# Fitting a nanobody to a Fis family regulator

A surface that mixes charged and polar side chains with small hydrophobic patches poses an awkward problem: a binder has to bury nonpolar area without stranding polar groups away from water. The target here was a Fis family transcriptional regulator from Pseudoalteromonas, possibly a single domain of it, and the binder was a nanobody. All structures and outcomes below are model predictions, and none was measured.

Target sequence: MTKTEKRLDKVIRVALTQACELAKEHVHEFSWLTHTADLKKLPQSLKVSCYCKELPITAEQTQLISSLIIKELSAKDLTINVKAISFLKE

Starting nanobody: EVQLVESGGGVVQPGGSLRLSCAASGFTFSTLWMYWYRQAAGIERELIASINTGGGTLYVDSVKGRFTISRDNSENTMYLQMNSLRAEDTGLYYCAALRISDDGDGKSYWGQGTLVTVSS

Here is the predicted structure of the unmutated complex.
Amino acid sequence: MTKTEKRLDKVIRVALTQACELAKEHVHEFSWLTHTADLKKLPQSLKVSCYCKELPITAEQTQLISSLIIKELSAKDLTINVKAISFLKE
Amino acid sequence: EVQLVESGGGVVQPGGSLRLSCAASGFTFSTLWMYWYRQAAGIERELIASINTGGGTLYVDSVKGRFTISRDNSENTMYLQMNSLRAEDTGLYYCAALRISDDGDGKSYWGQGTLVTVSS
């Protein structure tokens, strides 16, 4: 990876770690998340998968987790489309 | 464009209280997710509280029980009531908003911040 790509990779991991910790604290059904990204095609290539202990979760819970992901990424000047955030059973 | 203007910051002693306000304009306020972030010197901005469109709230552990986020949609204003202030609460407090468009893109907006200093 280039120096710029290493910085972007770290920034994404920091933002998503914060979103993950907040989601775990506020939504019991949420367990963890993963992401995929082509660092050369950001931000459009960024996708996030949220793993839950049970599905379905409520629309309010889904909106809370998605908003945390979007907002923490935005705090690092990164964007994500809400449709790139998926919810899966563990 | 959404515009956000914070007010209410100042200097206060430990144990004191402050109420921050965030006036919003340029969009339908009731449809915005609203946030307070703070930034201490040398540290990245951290989320401290949020309030969704339906009034549901989220707080980080370090402020739970001391801070209260609220919104008044008729005044296009969000508030942060800060009680039992500590030196570690010192920082620049940012109002922030999230607008999600019909095609799913999240647009974030940030105020310029209001300074809170907690010192003896």

Numbering runs sequentially along each chain, with no antibody scheme. Mutations always refer to the nanobody, and each trial was built on and compared with the best design so far.

## The face against the target helix

In trial 1, the W33L+L58H+A97Y variant, altered in every CDR, looked like a far worse predicted binder than the start. Originally, W33 lay against target Q63, L64 and S67, L58 covered target H26, L64 and L68, and the A97 backbone hydrogen-bonded to target K71. The variant had no reliable pose. Losing hydrophobic cover over target L64 was one plausible cause.

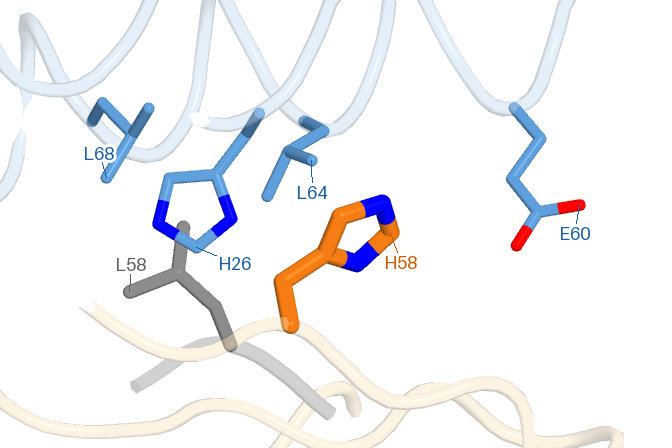
L58H is shown with target H26, E60, L64 and L68, with the old side chain gray, the new one orange and the target blue. Here and below, any dashes link polar atoms that lie close in one sampled model; the description keeps to bonds found in a majority of the models.

The predicted effect of Y35R+Y109G on binding, in trial 2, was strongly negative. Y35 in CDR1 had rested on target K71, which Y109 in CDR3 only grazed. The variant could not be placed with confidence, but an arginine beside that lysine would probably be repelled.

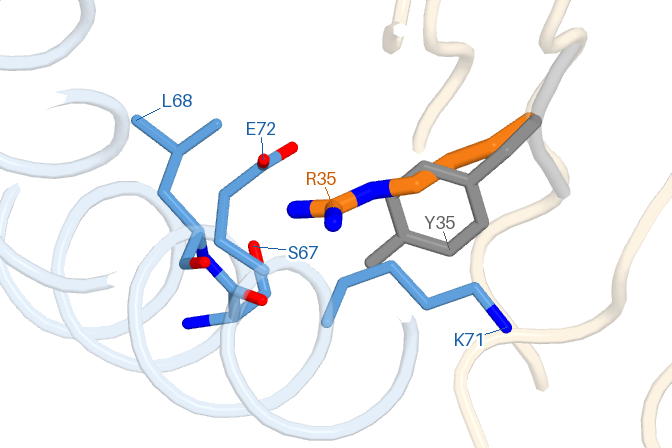
Y35R is overlaid on the earlier pose beside target S67, L68, K71 and E72.

## CDR3 and the edge of CDR2

Trial 3, T31I+I100V+D105L, was predicted to make the nanobody stick much less tightly. T31 in CDR1 had no stable contact. In CDR3, I100 had brushed target I70 and V82, and D105 had hydrogen-bonded to target N81. A leucine side chain cannot make that bond, though without a dependable pose the cause stayed open.

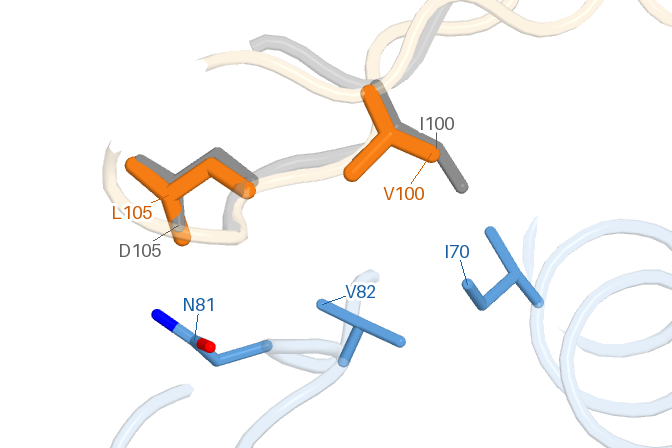
D105L and I100V are shown with target I70, N81 and V82.

The Y59V+Y109R variant of trial 4 looked like a far worse binder in the model, and its placement was uncertain. Y59 in CDR2 had bonded to target H26 through its backbone, which valine could also do, so that contact explained little. R109 may have brought positive charge too near target K71.

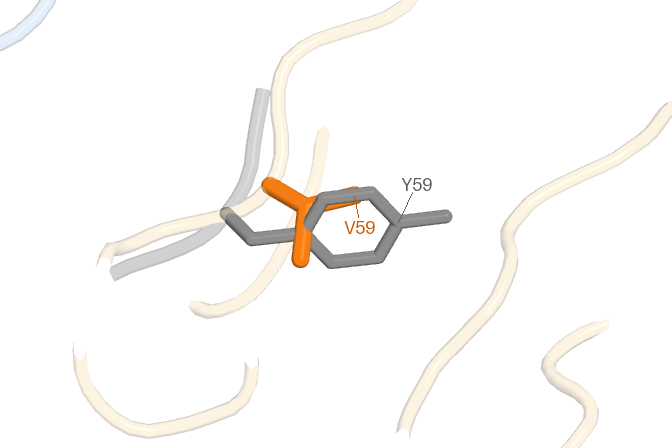
Y59V is shown with no target residue near enough to draw.

In trial 5, the computed effect of T57A+D105G+S108F on binding was positive, and all three mutations were carried forward. In CDR3, F108 traded the serine's hydrogen bonds to target K71 and S74 for packing against that lysine, whose long aliphatic stem can suit an aromatic ring. G105 gave up the bond to target N81, and A57 in CDR2 just reached target E60. The pose also shifted: Y35 moved from target K71 to S67, W33 left target L64 and S67 for S66, and framework L47 met target L64. No single mutation could take the credit.

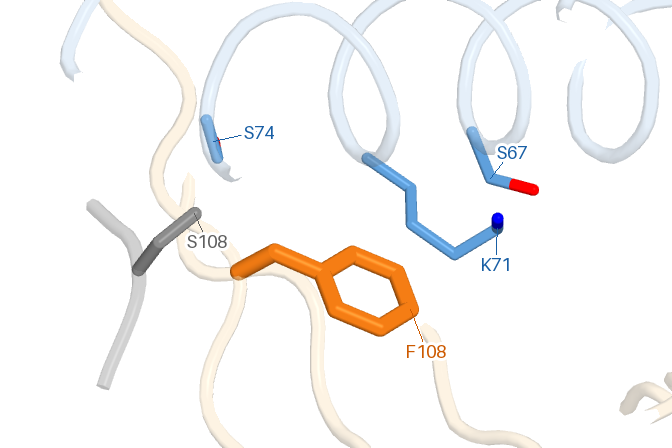
S108F is shown with target S67, K71 and S74.

Trial 6, A57T+F108W, was predicted to make the nanobody stick more tightly, and both mutations were kept. The restored T57 only skimmed target E60, as alanine had, while W108 spanned target S67 as well as K71, making the larger ring the likelier contributor. Elsewhere, framework V60 met target H26 and the D102 backbone bonded to target K83, although L58 lost its packing with target E60.

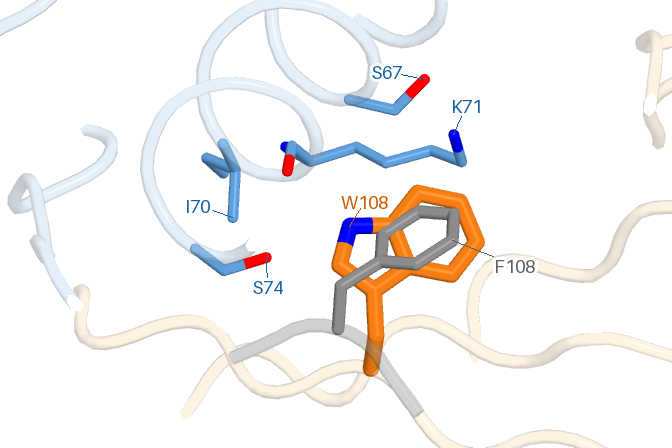
F108W is shown with target S67, I70, K71 and S74.

## Around target E60 and N81

The W33S+L58V variant of trial 7 looked like a far worse predicted binder than the best design so far. W33 had been leaning on target Q63, and L58 on target Q61 and L64. Shrinking both probably left the helix poorly covered, though no trustworthy pose emerged to confirm it.

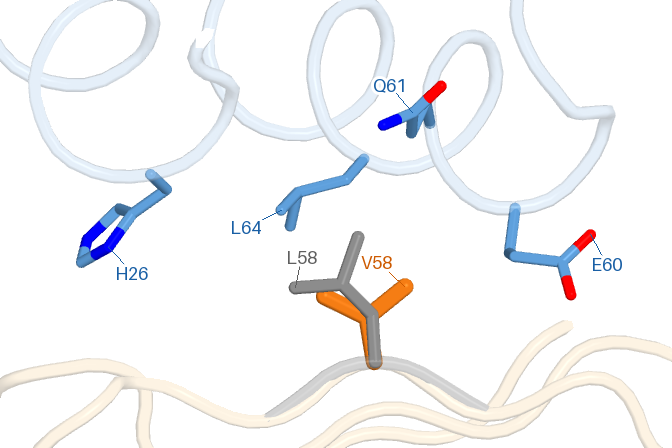
L58V is overlaid on the earlier pose beside target H26, E60, Q61 and L64.

In trial 8, the modelled effect of D102W+G104N on binding was strongly negative. Both CDR3 residues had bonded through their backbones, D102 to target K83 and G104 to the main chain of target V82. The variant had no convincing pose. Larger side chains may have disfavored the loop shape that presented those bonds.

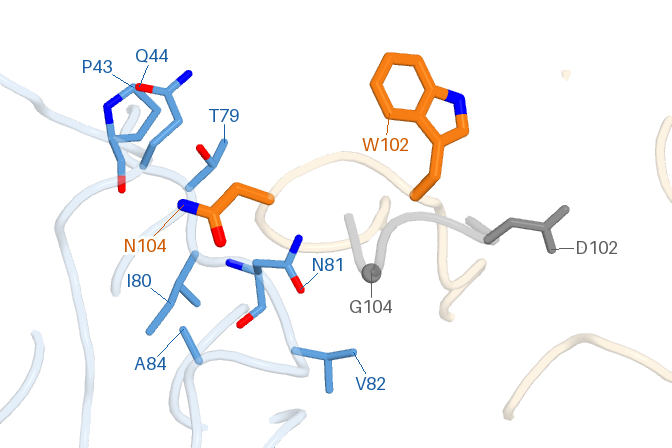
G104N and D102W are overlaid on the earlier pose beside target P43, Q44, T79, I80, N81, V82 and A84.

Trial 9, N52S+G56I+G105D, was expected to leave the nanobody sticking much less tightly. In CDR2, S52 and I56 both pressed against target E60, which their predecessors had hardly reached, and D105 regained its bond to target N81. Those added contacts did not explain the loss, unless crowding the glutamate cost it hydration.

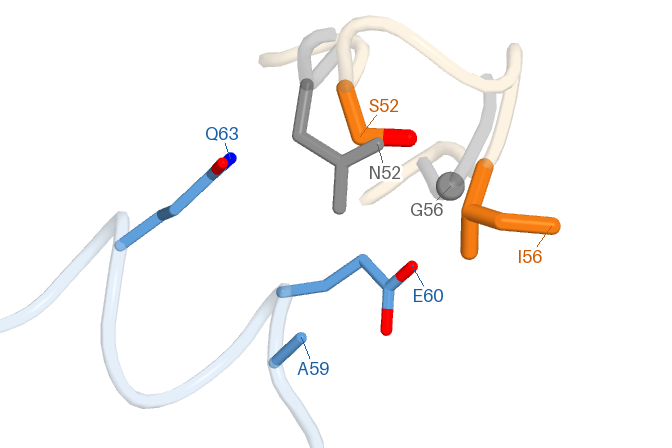
N52S and G56I are shown with target A59, E60 and Q63.

The W33M+G56A variant of trial 10 looked like a far worse binder in the model, with no reliable placement. It replaced the ring against target Q63 with a flexible chain and added a methyl group near target E60. Either could have been responsible.

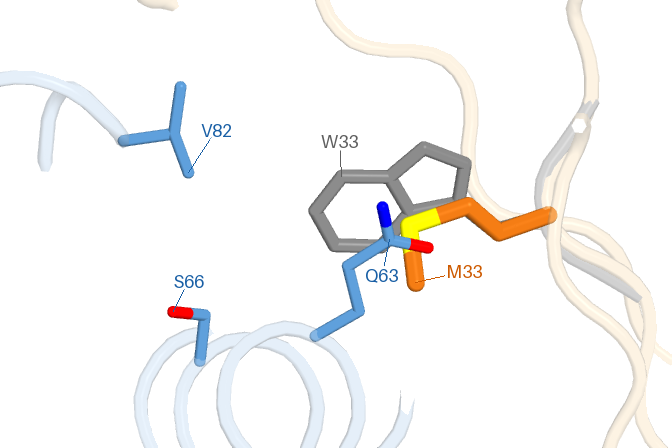
W33M is overlaid on the earlier pose beside target Q63, S66 and V82.

In trial 11, the predicted effect of W33L+G105W on binding was strongly positive, and this became the best design so far. G105 had merely brushed target N81, whereas W105 lay across target P43, Q44, T79, I80 and N81, bridging separate stretches of the chain. L33 kept only a light touch on target Q63. N52 gained a hydrogen bond to that glutamine and L58 returned to target E60, while the bonds from Y35 to target S67 and from D102 to target K83 disappeared. The broad indole contact most likely drove the gain, although neither mutation was tested alone.

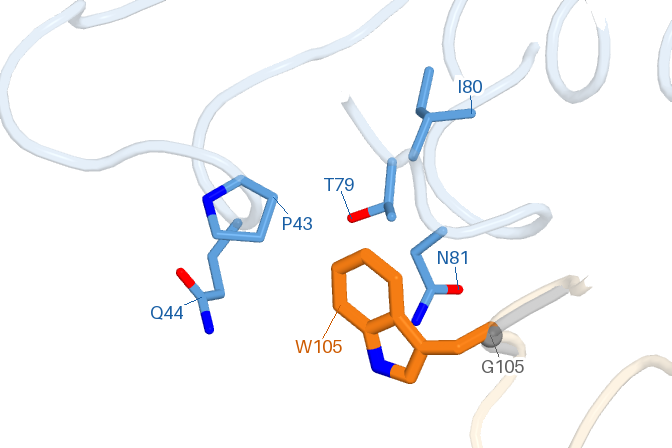
G105W is shown with target P43, Q44, T79, I80 and N81.

## The CDR3 tip and the CDR2 turn

Trial 12, G104S+W105H+G106M, was predicted to make the nanobody stick far less tightly. It shrank the ring at 105 and put side chains on both flanking glycines, of which G104 had bonded to target V82 and G106 had grazed target I70 and I80. With no dependable pose, lost packing and a distorted loop were both plausible.

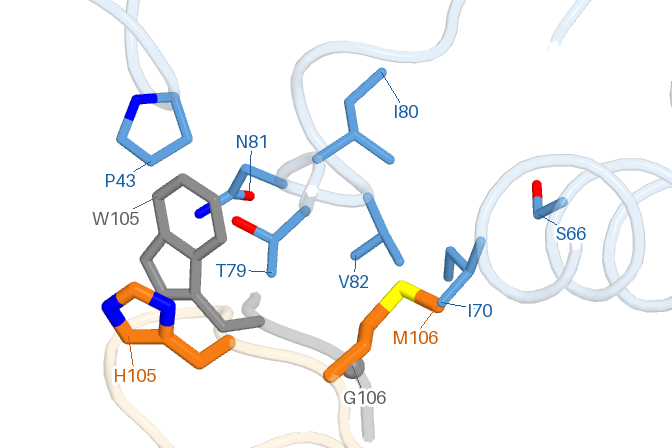
W105H and G106M are overlaid on the earlier pose beside target P43, S66, I70, T79, I80, N81 and V82.

The L33G+G104S variant of trial 13 looked like a far worse predicted binder. S104 kept the backbone bond to target V82 and added packing against target K83, so losing that bond was not the cause. G33 no longer reached target Q63, and N52 lost a hydrogen bond to target E60, suggesting a looser fit on the helix.

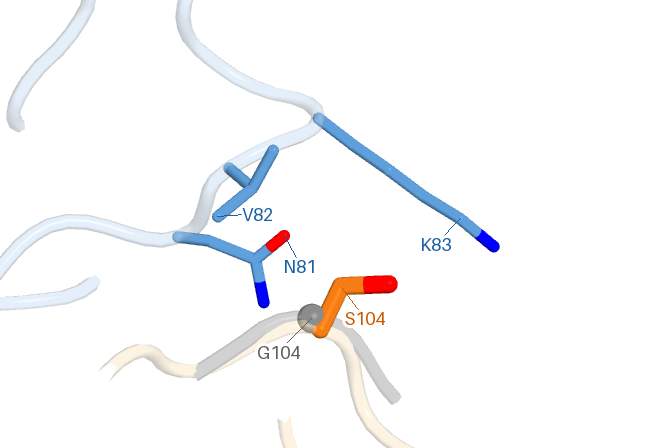
G104S is shown with target N81, V82 and K83.

In trial 14, the computed effect of N52H+G56Y on binding was strongly negative. N52 had hydrogen-bonded to both target E60 and Q63, but H52 held only the glutamine, while Y56 settled against the glutamate. L33 moved onto target Q63, and L58 lost target Q61. Covering a carboxylate while removing its partner was a likely penalty.

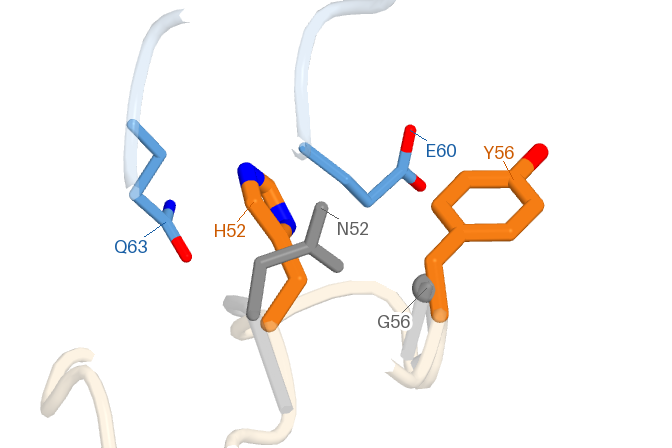
N52H and G56Y are shown with target E60 and Q63.

Trial 15, G56N+G104N, was predicted to make the nanobody stick less tightly, a plain loss rather than a large one. N104 preserved the backbone bond to target V82 and leaned on target K83. N56 packed against and hydrogen-bonded to target E60, while N52 lost its own bond there. That substitute partner may have softened the damage.

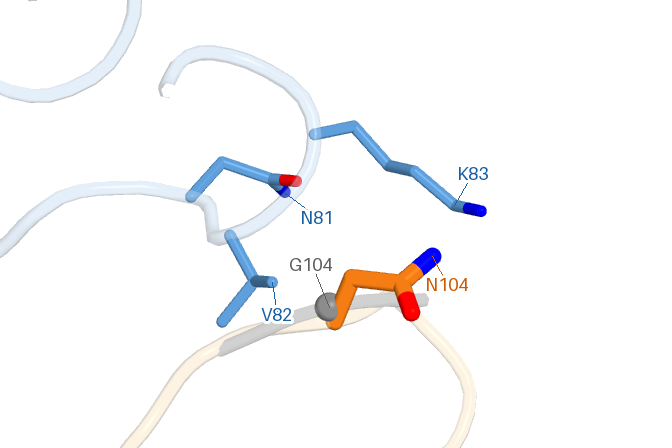
G104N is shown with target N81, V82 and K83.

The Y35S+W105P variant of trial 16 looked like a far worse binder in the model and could not be placed confidently. It removed the ring on target S67 and the ring spanning the target patch around P43 and N81. Proline may also have bent CDR3 out of shape.

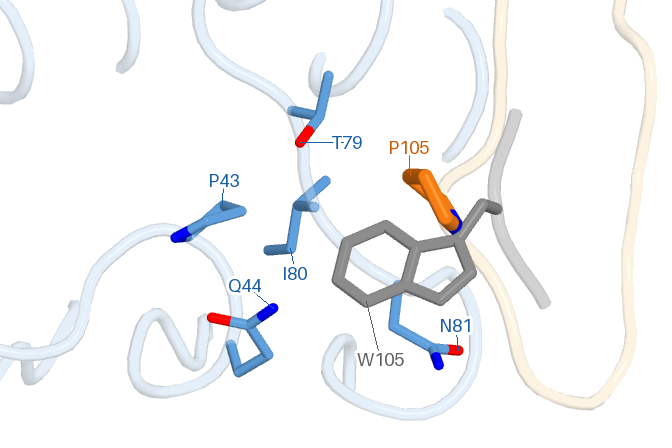
W105P is shown with target P43, Q44, T79, I80 and N81.

## The whole interface

The overall best was the trial 11 design, which differed from the start by W33L+D105W+S108W. It was predicted to bind far better than the start, with a confidently modelled interface.

Final nanobody: EVQLVESGGGVVQPGGSLRLSCAASGFTFSTLLMYWYRQAAGIERELIASINTGGGTLYVDSVKGRFTISRDNSENTMYLQMNSLRAEDTGLYYCAALRISDDGWGKWYWGQGTLVTVSS

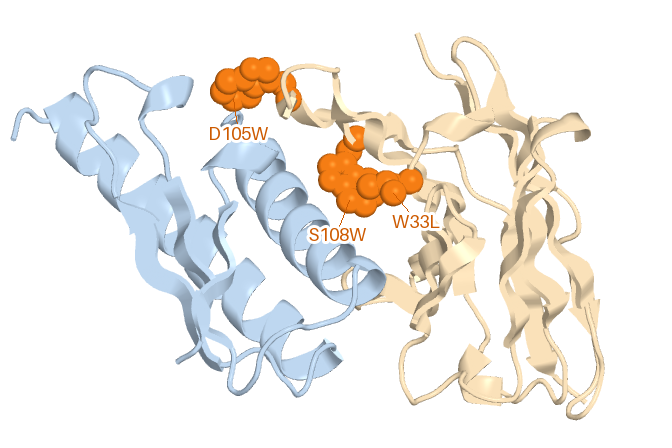
The final complex is shown with the target pale blue, the nanobody pale orange and the side chains that differ from the start as orange spheres.

The predictions favored large aromatics at two CDR3 positions: W105 across target P43, Q44 and the T79 to N81 loop, and W108 along target S67, I70 and K71. Nanobody Y35, Y37, L98 and W110 added packing on that part of the helix, while the aliphatic L47 and L58 covered target L64. The polar anchors were the N52 amide, bonded to target E60 and Q63, and the backbone of D103 and G104, bonded to target N81 and V82. Position 33 did not need a ring, at least alongside W105.

The predictions disfavored variants that put arginine near target K71, replaced N52 or L58, shrank W105, or added a side chain to G56 or G104. Each of those mutations came with others, so these are patterns and not isolated effects. Overall, the modelled site preferred broad rings on its helix and neighboring loop, a hydrogen-bond partner and room around target E60, and glycine at nanobody positions 56 and 104.